# Fitting a nanobody to a cupredoxin domain

How does a protein grip a surface where carboxylates lie beside methionines and aromatic rings? Charged groups need partners to repay the water they lose, while greasy ones need close cover. That is the problem posed by this site on a cupredoxin domain-containing protein from Jiella. All structures and outcomes here are computed predictions, and none comes from an experiment.

The target: MASLSPAAFFRTALFTAACLAEFAVSPVSSAAAADVPTFEMTLKDHVFTPSEIEVPANQRFQIKLTNEDATPDEFDSHDLRVEKVVGGGQTGIIRIQPLVPGRYMFMGEYHAATARGVVTAK

The starting nanobody: QVQLQESGGGLVQPGGSLRLSCAASGSTFILYVMGWYRQVPGKERELVATIKSDGRTRFADSARGRFTISRGNAKNTVYLQMNNLKPEDTAVYYCWSFEPRRGMGDTWGQGTQVTVSS

Predicted complex (target, then binder):
């Protein structure tokens, strides 16, 4: 059903065919966190790419992590106060609170020798 | 500077048990996370188990249910109890620690050989 008939509201429309046409627009489903800066990151061969990103200080942001490896790994950071497992082949959203300017280390805990990175807030 | 001292590796028959110990020195506070990784020649080091300063643990699937990890009374000593060992558990086992405060970063032990063979 048209639970994807978004925030739009609803009117009476209970209807399916319209779903196909209207979704030329990519972001059909969730509107959550759409206003925060989003940084894309890939995990492949147990390495994050990019392994270093710059983010705006003093505001929330998120990392969209796509795990291209077949096995899960964990985006783990004491500095960023996050721990999130992303399954093999899956994409996860990592939401991070405002940071004061500085450098914040993170790792893939399952492969800590290679999966590493830094977020720099400025 | 953190330093890690490992002990407990050796040769054991399939189905046997070993207990690895690792003590960290050079830190005045409980390190954020300590644990064990292992390496088979020609492969990358991979997780076995970790334990964080608040007691939360993480295990690789191959270790879950057979291995346990704990901190000692001093909190910067960790033990890996390995039960029901299999030939596939043969590897060099490295103690590892990570501490983000004061830029300390991570430290690896020298590694201890565990060999499971009849």
């Amino acid at each position: 059903m048209a639970s994807l008939s978004p925030a739009a509201f609803f009117r009476t429309a209970l209807f399916t065919a319209a779903c196909l046409a209207e979704f030329a627009v990519s972001p059909v489903s969730s509107a959550a966190a759409a206003d925060v800066p989003t940084f894309e990151m890939t995990l492949k061969d147990h390495v994050f790419t990019p392994s270093e990103i710059e983010v705006p200080a003093n505001q929330r942001f998120q990392i969209k992590l796509t795990n291209e490896d077949a096995t899960p790994d964990e985006f783990d950071s004491h500095d960023l106060r996050v721990e999130k497992v992303v399954g093999g082949g899956q994409t996860g959203i990592i939401r991070i609170q405002p940071l004061v300017p500085g450098r914040y280390m993170f790792m893939g805990e399952y492969h800590a020798a290679t999966a590493r990175g830094v977020v720099t807030a400025k | 500077q953190v330093q890690l001292q490992e002990s407990g590796g050796g040769l054991v028959q399939p189905g046997g048990s070993l207990r690895l110990s690792c003590a960290a020195s050079g830190s005045t506070f409980i390190l954020y996370v300590m644990g064990w990784y292992r390496q088979v020649p020609g492969k990358e080091r991979e997780l076995v188990a970790t334990i964080k300063s608040d007691g939360r643990t993480r295990f690789a699937d191959s270790a879950r249910g057979r291995f346990t990890i704990s901190r000692g009374n001093a909190k910067n000593t960790v033990y890996l109890q390995m039960n029901n060992l299999k030939p596939e558990d043969t590897a060099v086992y490295y103690c590892w620690s990570f501490e983000p405060r004061r830029g300390m970063g991570d430290t690896w032990g020298q590694g201890t050989q565990v060999t499971v063979s009849s």

We number each chain sequentially, without an antibody scheme. At the start, the binder's CDR2 loop faces target Glu74, Asp76 and Glu83, its framework meets target Glu109 to Ala113, and CDR3 covers target Met105 and Met107. Each candidate changes the working design, our best binder so far.

## Val33→Lys/Phe98→Ile/Pro100→Asp

This set is predicted to far outperform the starting design. In CDR1, Val33 only grazes target Glu109, whereas lysine bridges both that acid and Asp76. In CDR3, Ile98 keeps phenylalanine's contact with target Met107 but gives up Met105, and Asp100 hydrogen-bonds to target His78, where proline simply rested. A positive charge between acids plausibly helps, though we cannot divide the credit. All three changes carry forward.

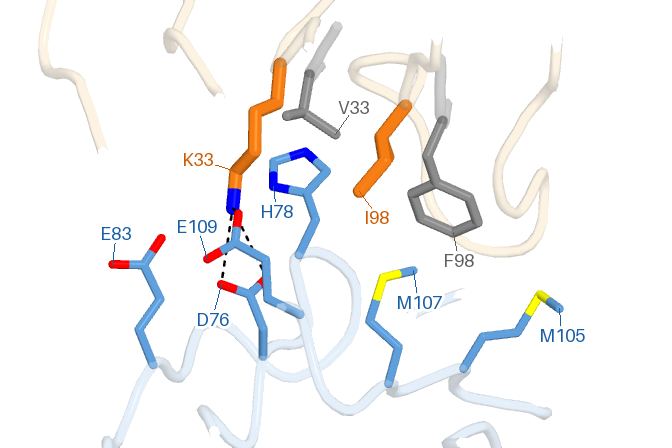
Phe98→Ile and Val33→Lys near target Asp76, Met107 and Glu109, with old side chains gray, new ones orange and target residues blue. Only one of the repeated predictions is pictured each time, with dashes for its possible hydrogen bonds; only those that persist from model to model count as bonds in the text.

## Tyr32→Thr/Glu99→Thr/Arg102→Val

In simulations, this variant is predicted to bind less favorably than the working design. Thr32 still meets target His78, and position 99 remains marginal. Val102 still lies against target Asp79 and Tyr104 but cannot make arginine's hydrogen bond to the tyrosine. Binder Asp100 also loses its bond to His78, so the cost may be polar.

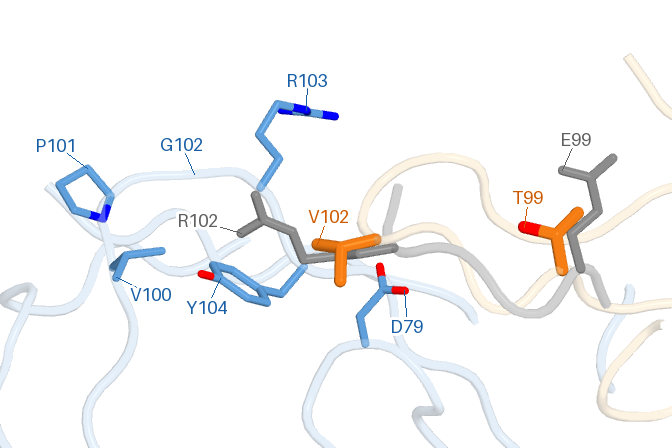
Arg102→Val and Glu99→Thr, with target Asp79, Arg103 and Tyr104.

## Tyr32→Arg/Asp106→Thr

Assessed computationally, this binder falls far short of the working design. Arg32 keeps tyrosine's contact with target His78 and adds a hydrogen bond. But CDR3's Asp106 formed a salt bridge with target Arg116, and neutral threonine finds no partner, a likely part of the loss.

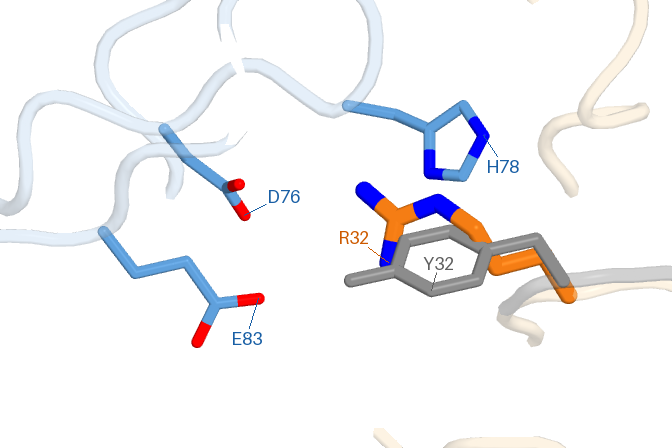
Tyr32→Arg, with target Asp76, His78 and Glu83.

## Phe29→Ser/Leu31→Ile

Adding these changes is expected to leave binding about the same. Neither CDR1 position holds the target before or after, which probably explains the tolerance. The working design stays.

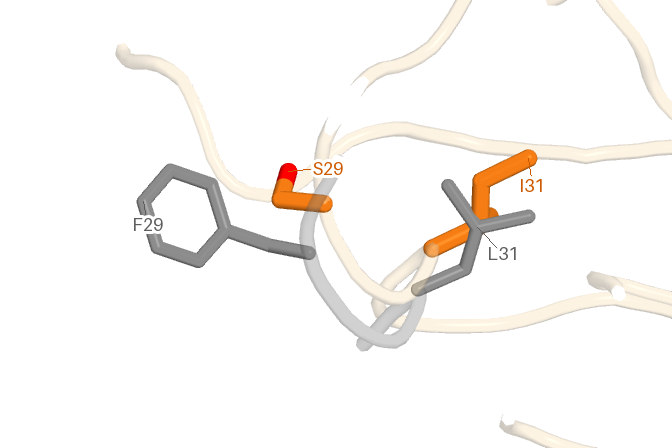
Phe29→Ser and Leu31→Ile, with no target residue close enough to draw.

## Tyr32→Gln/Glu99→Thr/Arg102→Tyr

This set's predicted standing is far below the working design. Gln32 still touches target His78, while Thr99 loses glutamate's faint contact. Tyr102 merely brushes target Asp79, giving up arginine's hold on Tyr104. A ring seems a poor substitute for that flexible, charged arm.

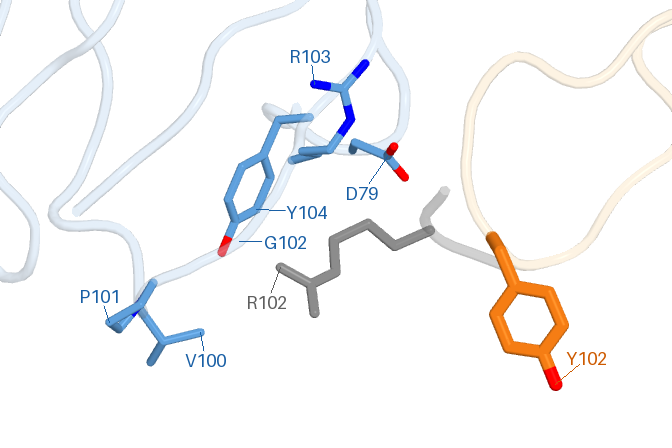
Arg102→Tyr, with target Asp79, Arg103 and Tyr104.

## Thr28→Ser/Gly105→Lys

The modelled complex shows this variant binding more favorably than the working design. Yet neither Ser28 in CDR1 nor Lys105 in CDR3 steadily touches the target. Instead, binder Met104 settles against target Ser77 and Met105, and binder Arg102 moves its hydrogen bond to the backbone of target Arg103. Replacing a flexible glycine may reshape the loop, but that is inference. Both changes carry forward.

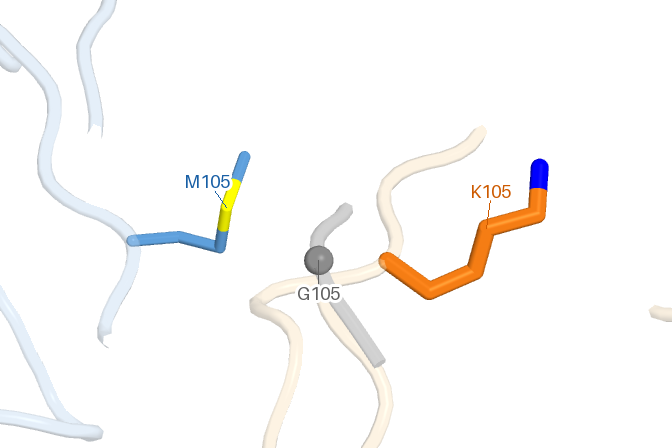
Gly105→Lys beside target Met105.

## Tyr32→Leu/Arg58→Val

By calculation, this binder badly underperforms the working design. Leu32 loses target His78. In CDR2, Arg58 paired with target Glu74 while lying against Tyr110; valine touches Tyr110 and Glu109 but offers no charge. The pose shifts, breaking binder Leu47's backbone bond to target Tyr110.

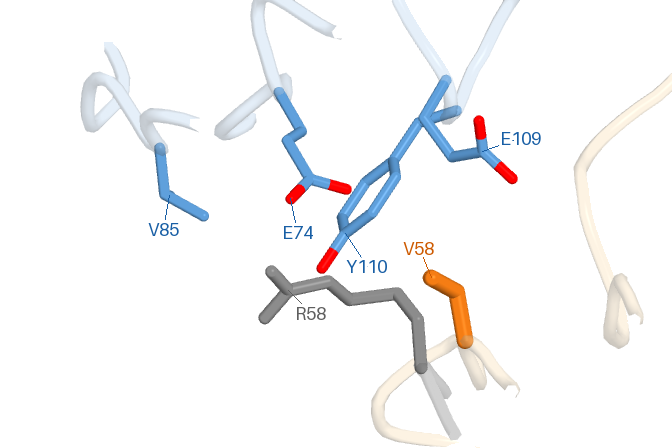
Arg58→Val, with target Glu74, Glu109 and Tyr110.

## Lys52→Glu/Arg58→Tyr/Arg101→Trp

These changes are predicted to make binding far weaker. The model cannot place the binder reliably, so new contacts are unknown. Binder Lys52 and Arg58 had paired with target Glu83 and Glu74, while Arg101 was peripheral. Removing those positive charges and introducing an acid plausibly creates repulsion.

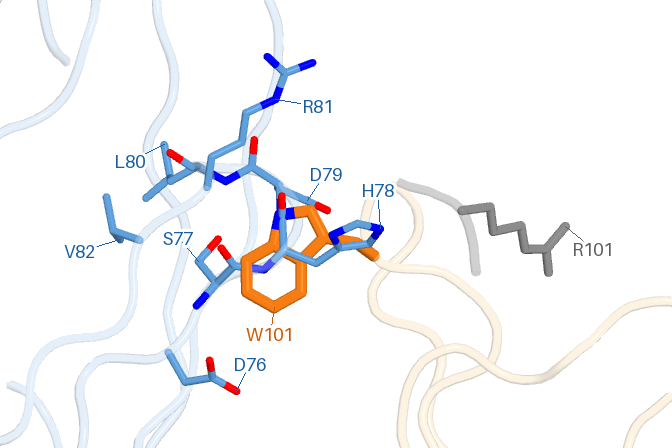
Arg101→Trp laid onto the earlier design's pose, with target His78, Asp79 and their neighbors.

## Tyr32→Thr/Arg58→Thr/Arg102→Lys

Predictions put this set well behind the working design. Thr32 now misses target His78, and Thr58 cannot bridge to target Glu74. Lys102 keeps arginine's charge but hardly reaches target Asp79 and loses Arg103 and Tyr104, suggesting that the broad guanidinium group matters too.

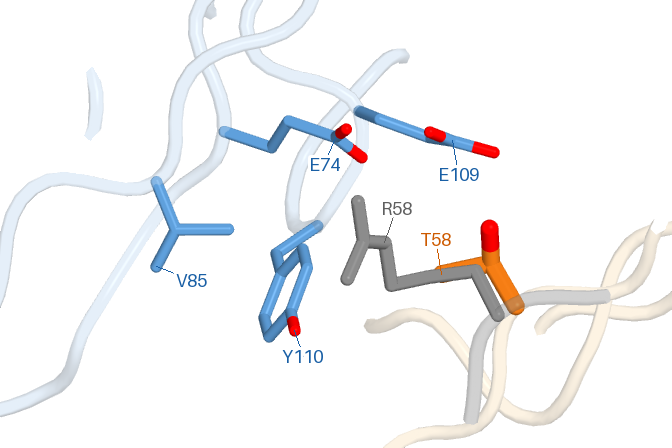
Arg58→Thr, with target Glu74, Glu109 and Tyr110.

## Arg58→His/Gly103→Arg/Asp106→Asn

In complex with the target, this variant is predicted to bind much less favorably than the working design. His58 keeps target Tyr110 but loses Glu74. Arginine at binder position 103 forfeits glycine's backbone bond to target Asp79, and Asn106 reduces the salt bridge with target Arg116 to a hydrogen bond. The pose shifts, and binder Lys33 leaves target Asp76.

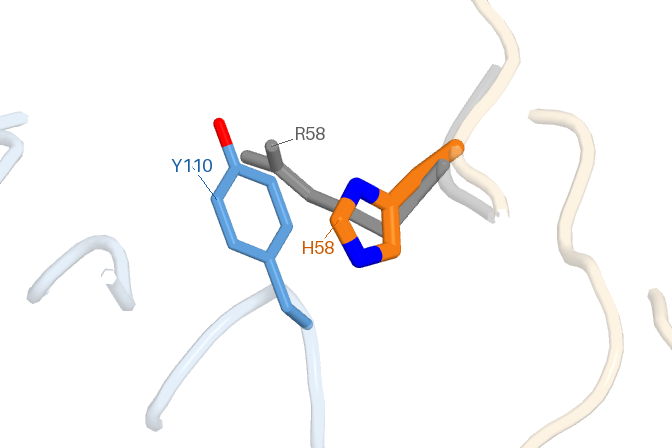
Arg58→His beside target Tyr110, with the old binder laid onto the new pose.

## Arg102→Lys/Met104→Gln/Asp106→Tyr

The computed assessment has this binder far below the working design. Lys102 retains only target Asp79. Binder Met104 spanned target Ser77, Met105, Phe106 and Met107; polar glutamine keeps just Met105. Tyr106 leans on target Met107 and Arg116 without a charge pair. Each change may weaken a different CDR3 attachment.

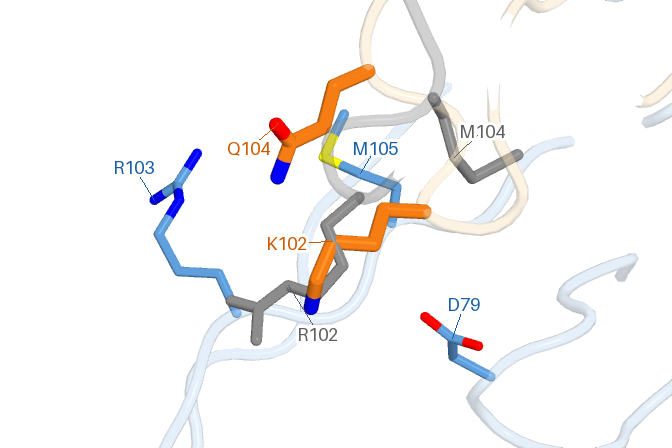
Met104→Gln and Arg102→Lys, with target Asp79, Arg103 and Met105 and the old binder laid onto the new pose.

## Tyr32→Leu/Arg101→Tyr/Met104→Thr

Adding this trio is expected to weaken binding greatly. Position 101 gains contact, including a backbone hydrogen bond to target His78, but Leu32 and binder Asp100 let go of that histidine. Thr104 only skims the target, apparently too short to fill methionine's place.

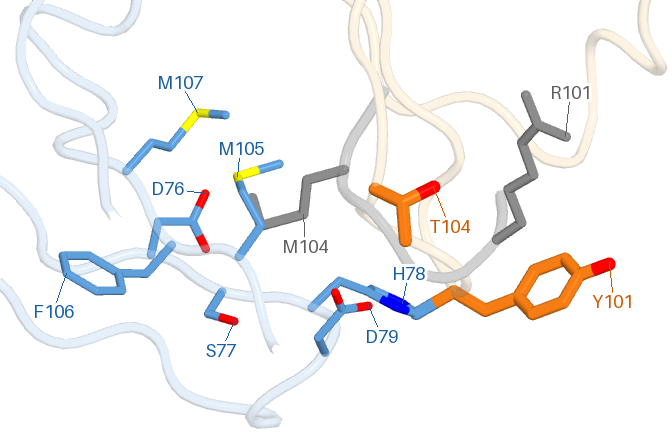
Met104→Thr and Arg101→Tyr, with target His78, Asp79, Met105 and Met107.

## Lys52→Asn/Phe59→Trp/Asp106→Ser

This set's modelled standing is far beneath the working design. Asn52 and Ser106 abandon the salt bridges to target Glu83 and Arg116, while Trp59, like phenylalanine, hardly meets target Tyr110. Binder Arg56 takes over Glu83, which hints that the greater cost lies in CDR3, where Arg102 also loses contacts.

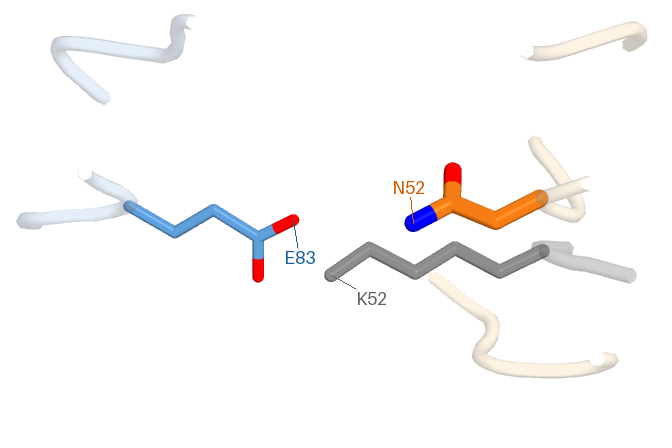
Lys52→Asn beside target Glu83.

## Ile98→Tyr/Glu99→Trp/Asp100→Ser

Simulated with the target, this variant is predicted to bind far less favorably than the working design. Tyr98 keeps target Met107 and reaches His78, but Ser100 drops aspartate's hydrogen bond to that histidine. Position 99 stays off the target. Binder Arg102 and Met104 lose contacts too, suggesting a disturbed loop.

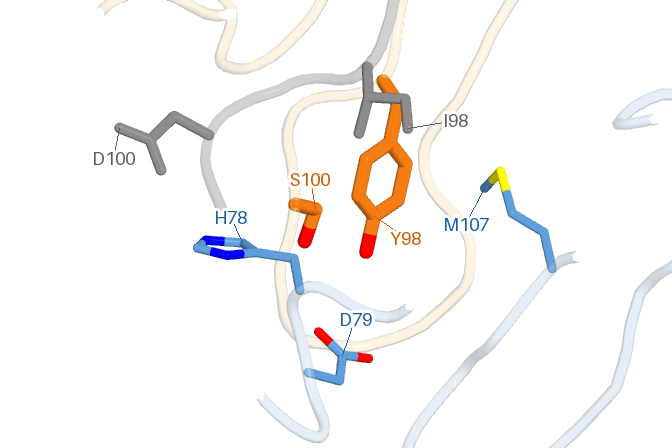
Ile98→Tyr and Asp100→Ser, with target His78, Asp79 and Met107.

## Tyr32→Asn/Thr50→His

In the calculations, this binder trails the working design by a wide margin. Asn32 loses target His78. In CDR2, His50 preserves threonine's hydrogen bond to target Glu109 but not its close fit. The pose moves and framework Tyr37 loses target Glu109 and Ala112, perhaps because the ring crowds this spot.

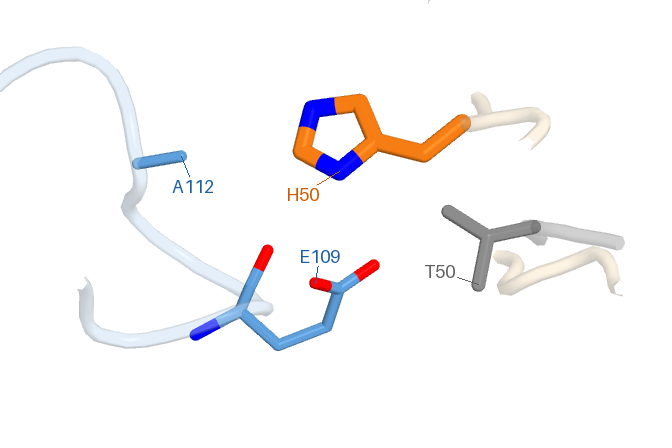
Thr50→His, with target Glu109 and Ala112.

## Asp54→Gly/Ile98→Tyr/Lys105→Thr

These changes are expected to make binding much weaker. Binder positions 54 and 105 have no lasting contact either way, and Tyr98 covers target Met107 as isoleucine does. Those contacts don't explain the result, although binder Arg102 again slips from target Asp79 and Arg103.

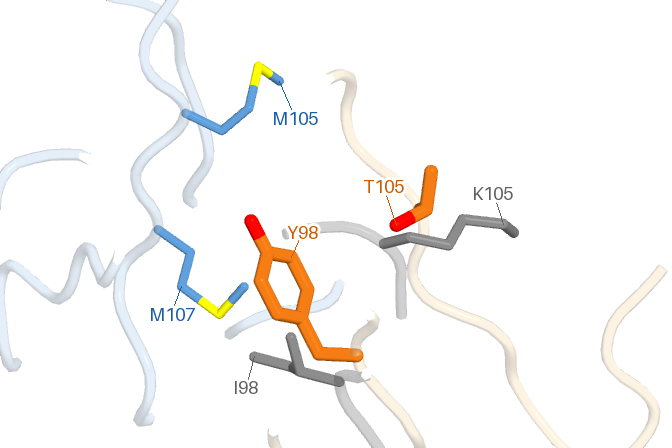
Ile98→Tyr and Lys105→Thr, with target Met105 and Met107.

## Arg58→His/Arg102→Ile/Met104→Trp

The prediction places this set far behind the working design. His58 loses target Glu74, and Ile102 only grazes target Asp79. Trp104 spreads more widely than methionine, reaching target Asp76, His78 and Asp79, but binder Ile98 loses target Met107. Broader coverage apparently cannot offset what is lost.

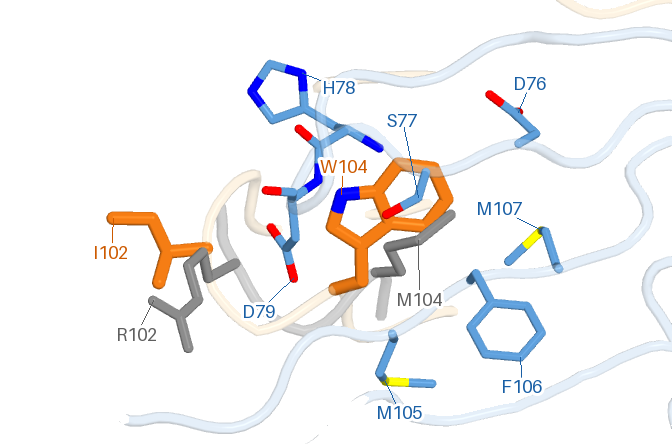
Met104→Trp and Arg102→Ile, with target Asp76 to Asp79 and Met105 to Met107.

## Tyr32→Gly/Thr50→Ile/Asp106→Glu

This variant's computed binding is far less favorable than the working design's. No trustworthy pose emerges. Chemically, Gly32 removes the ring that met target His78, Ile50 removes the hydroxyl suited to target Glu109, and Glu106 lengthens the acid that paired with target Arg116. We cannot tell which matters most.

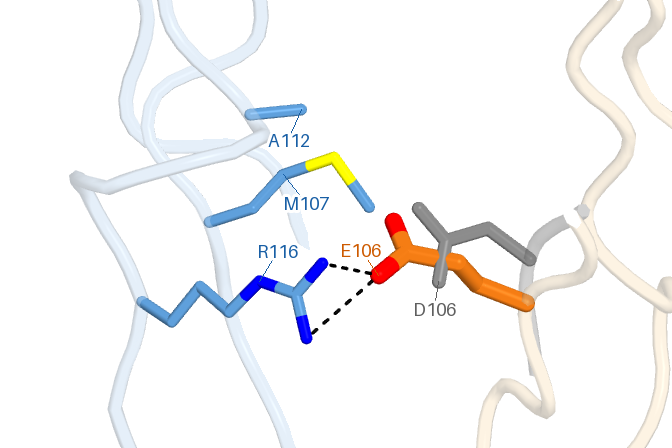
Asp106→Glu, with target Met107, Ala112 and Arg116.

## What this target wants

The best design carries Thr28→Ser/Val33→Lys/Phe98→Ile/Pro100→Asp/Gly105→Lys and is predicted to bind far better than the start, with a confidently modelled interface.

Its sequence: QVQLQESGGGLVQPGGSLRLSCAASGSSFILYKMGWYRQVPGKERELVATIKSDGRTRFADSARGRFTISRGNAKNTVYLQMNNLKPEDTAVYYCWSIEDRRGMKDTWGQGTQVTVSS

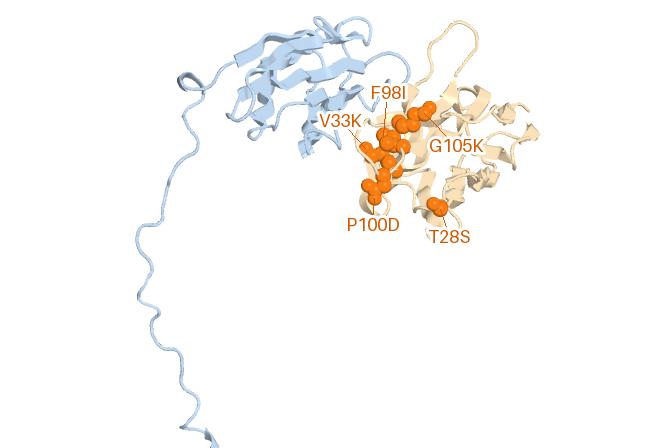
The final complex, with the target pale blue, the binder pale orange and the side chains that differ from the start as orange spheres.

Because changes always come in groups, our lessons about single positions are inferences. The predictions favor matched charges: binder Lys33 between target Asp76 and Glu109, Lys52 at target Glu83, Arg58 at target Glu74, and Asp106 at target Arg116.

They also favor flanking target His78 with the ring of binder Tyr32 and the carboxylate of Asp100, and covering the target's methionines with binder Trp96, Ile98 and flexible Met104. Binder Arg102 and Gly103 hold the region around target Asp79, while a small hydroxyl at position 50 suits target Glu109. Framework Tyr37, Glu44, Leu47 and Trp108 complete the modelled interface, though no candidate tests them.

The predictions argue against neutralizing the paired charges or adding bulk just to gain contact, and every candidate that replaces binder Tyr32, Arg58, Arg102 or Asp106 fares worse. Binder positions 29 and 31 appear tolerant, but treat CDR3 with care, since even residues that miss the target may position those that touch it.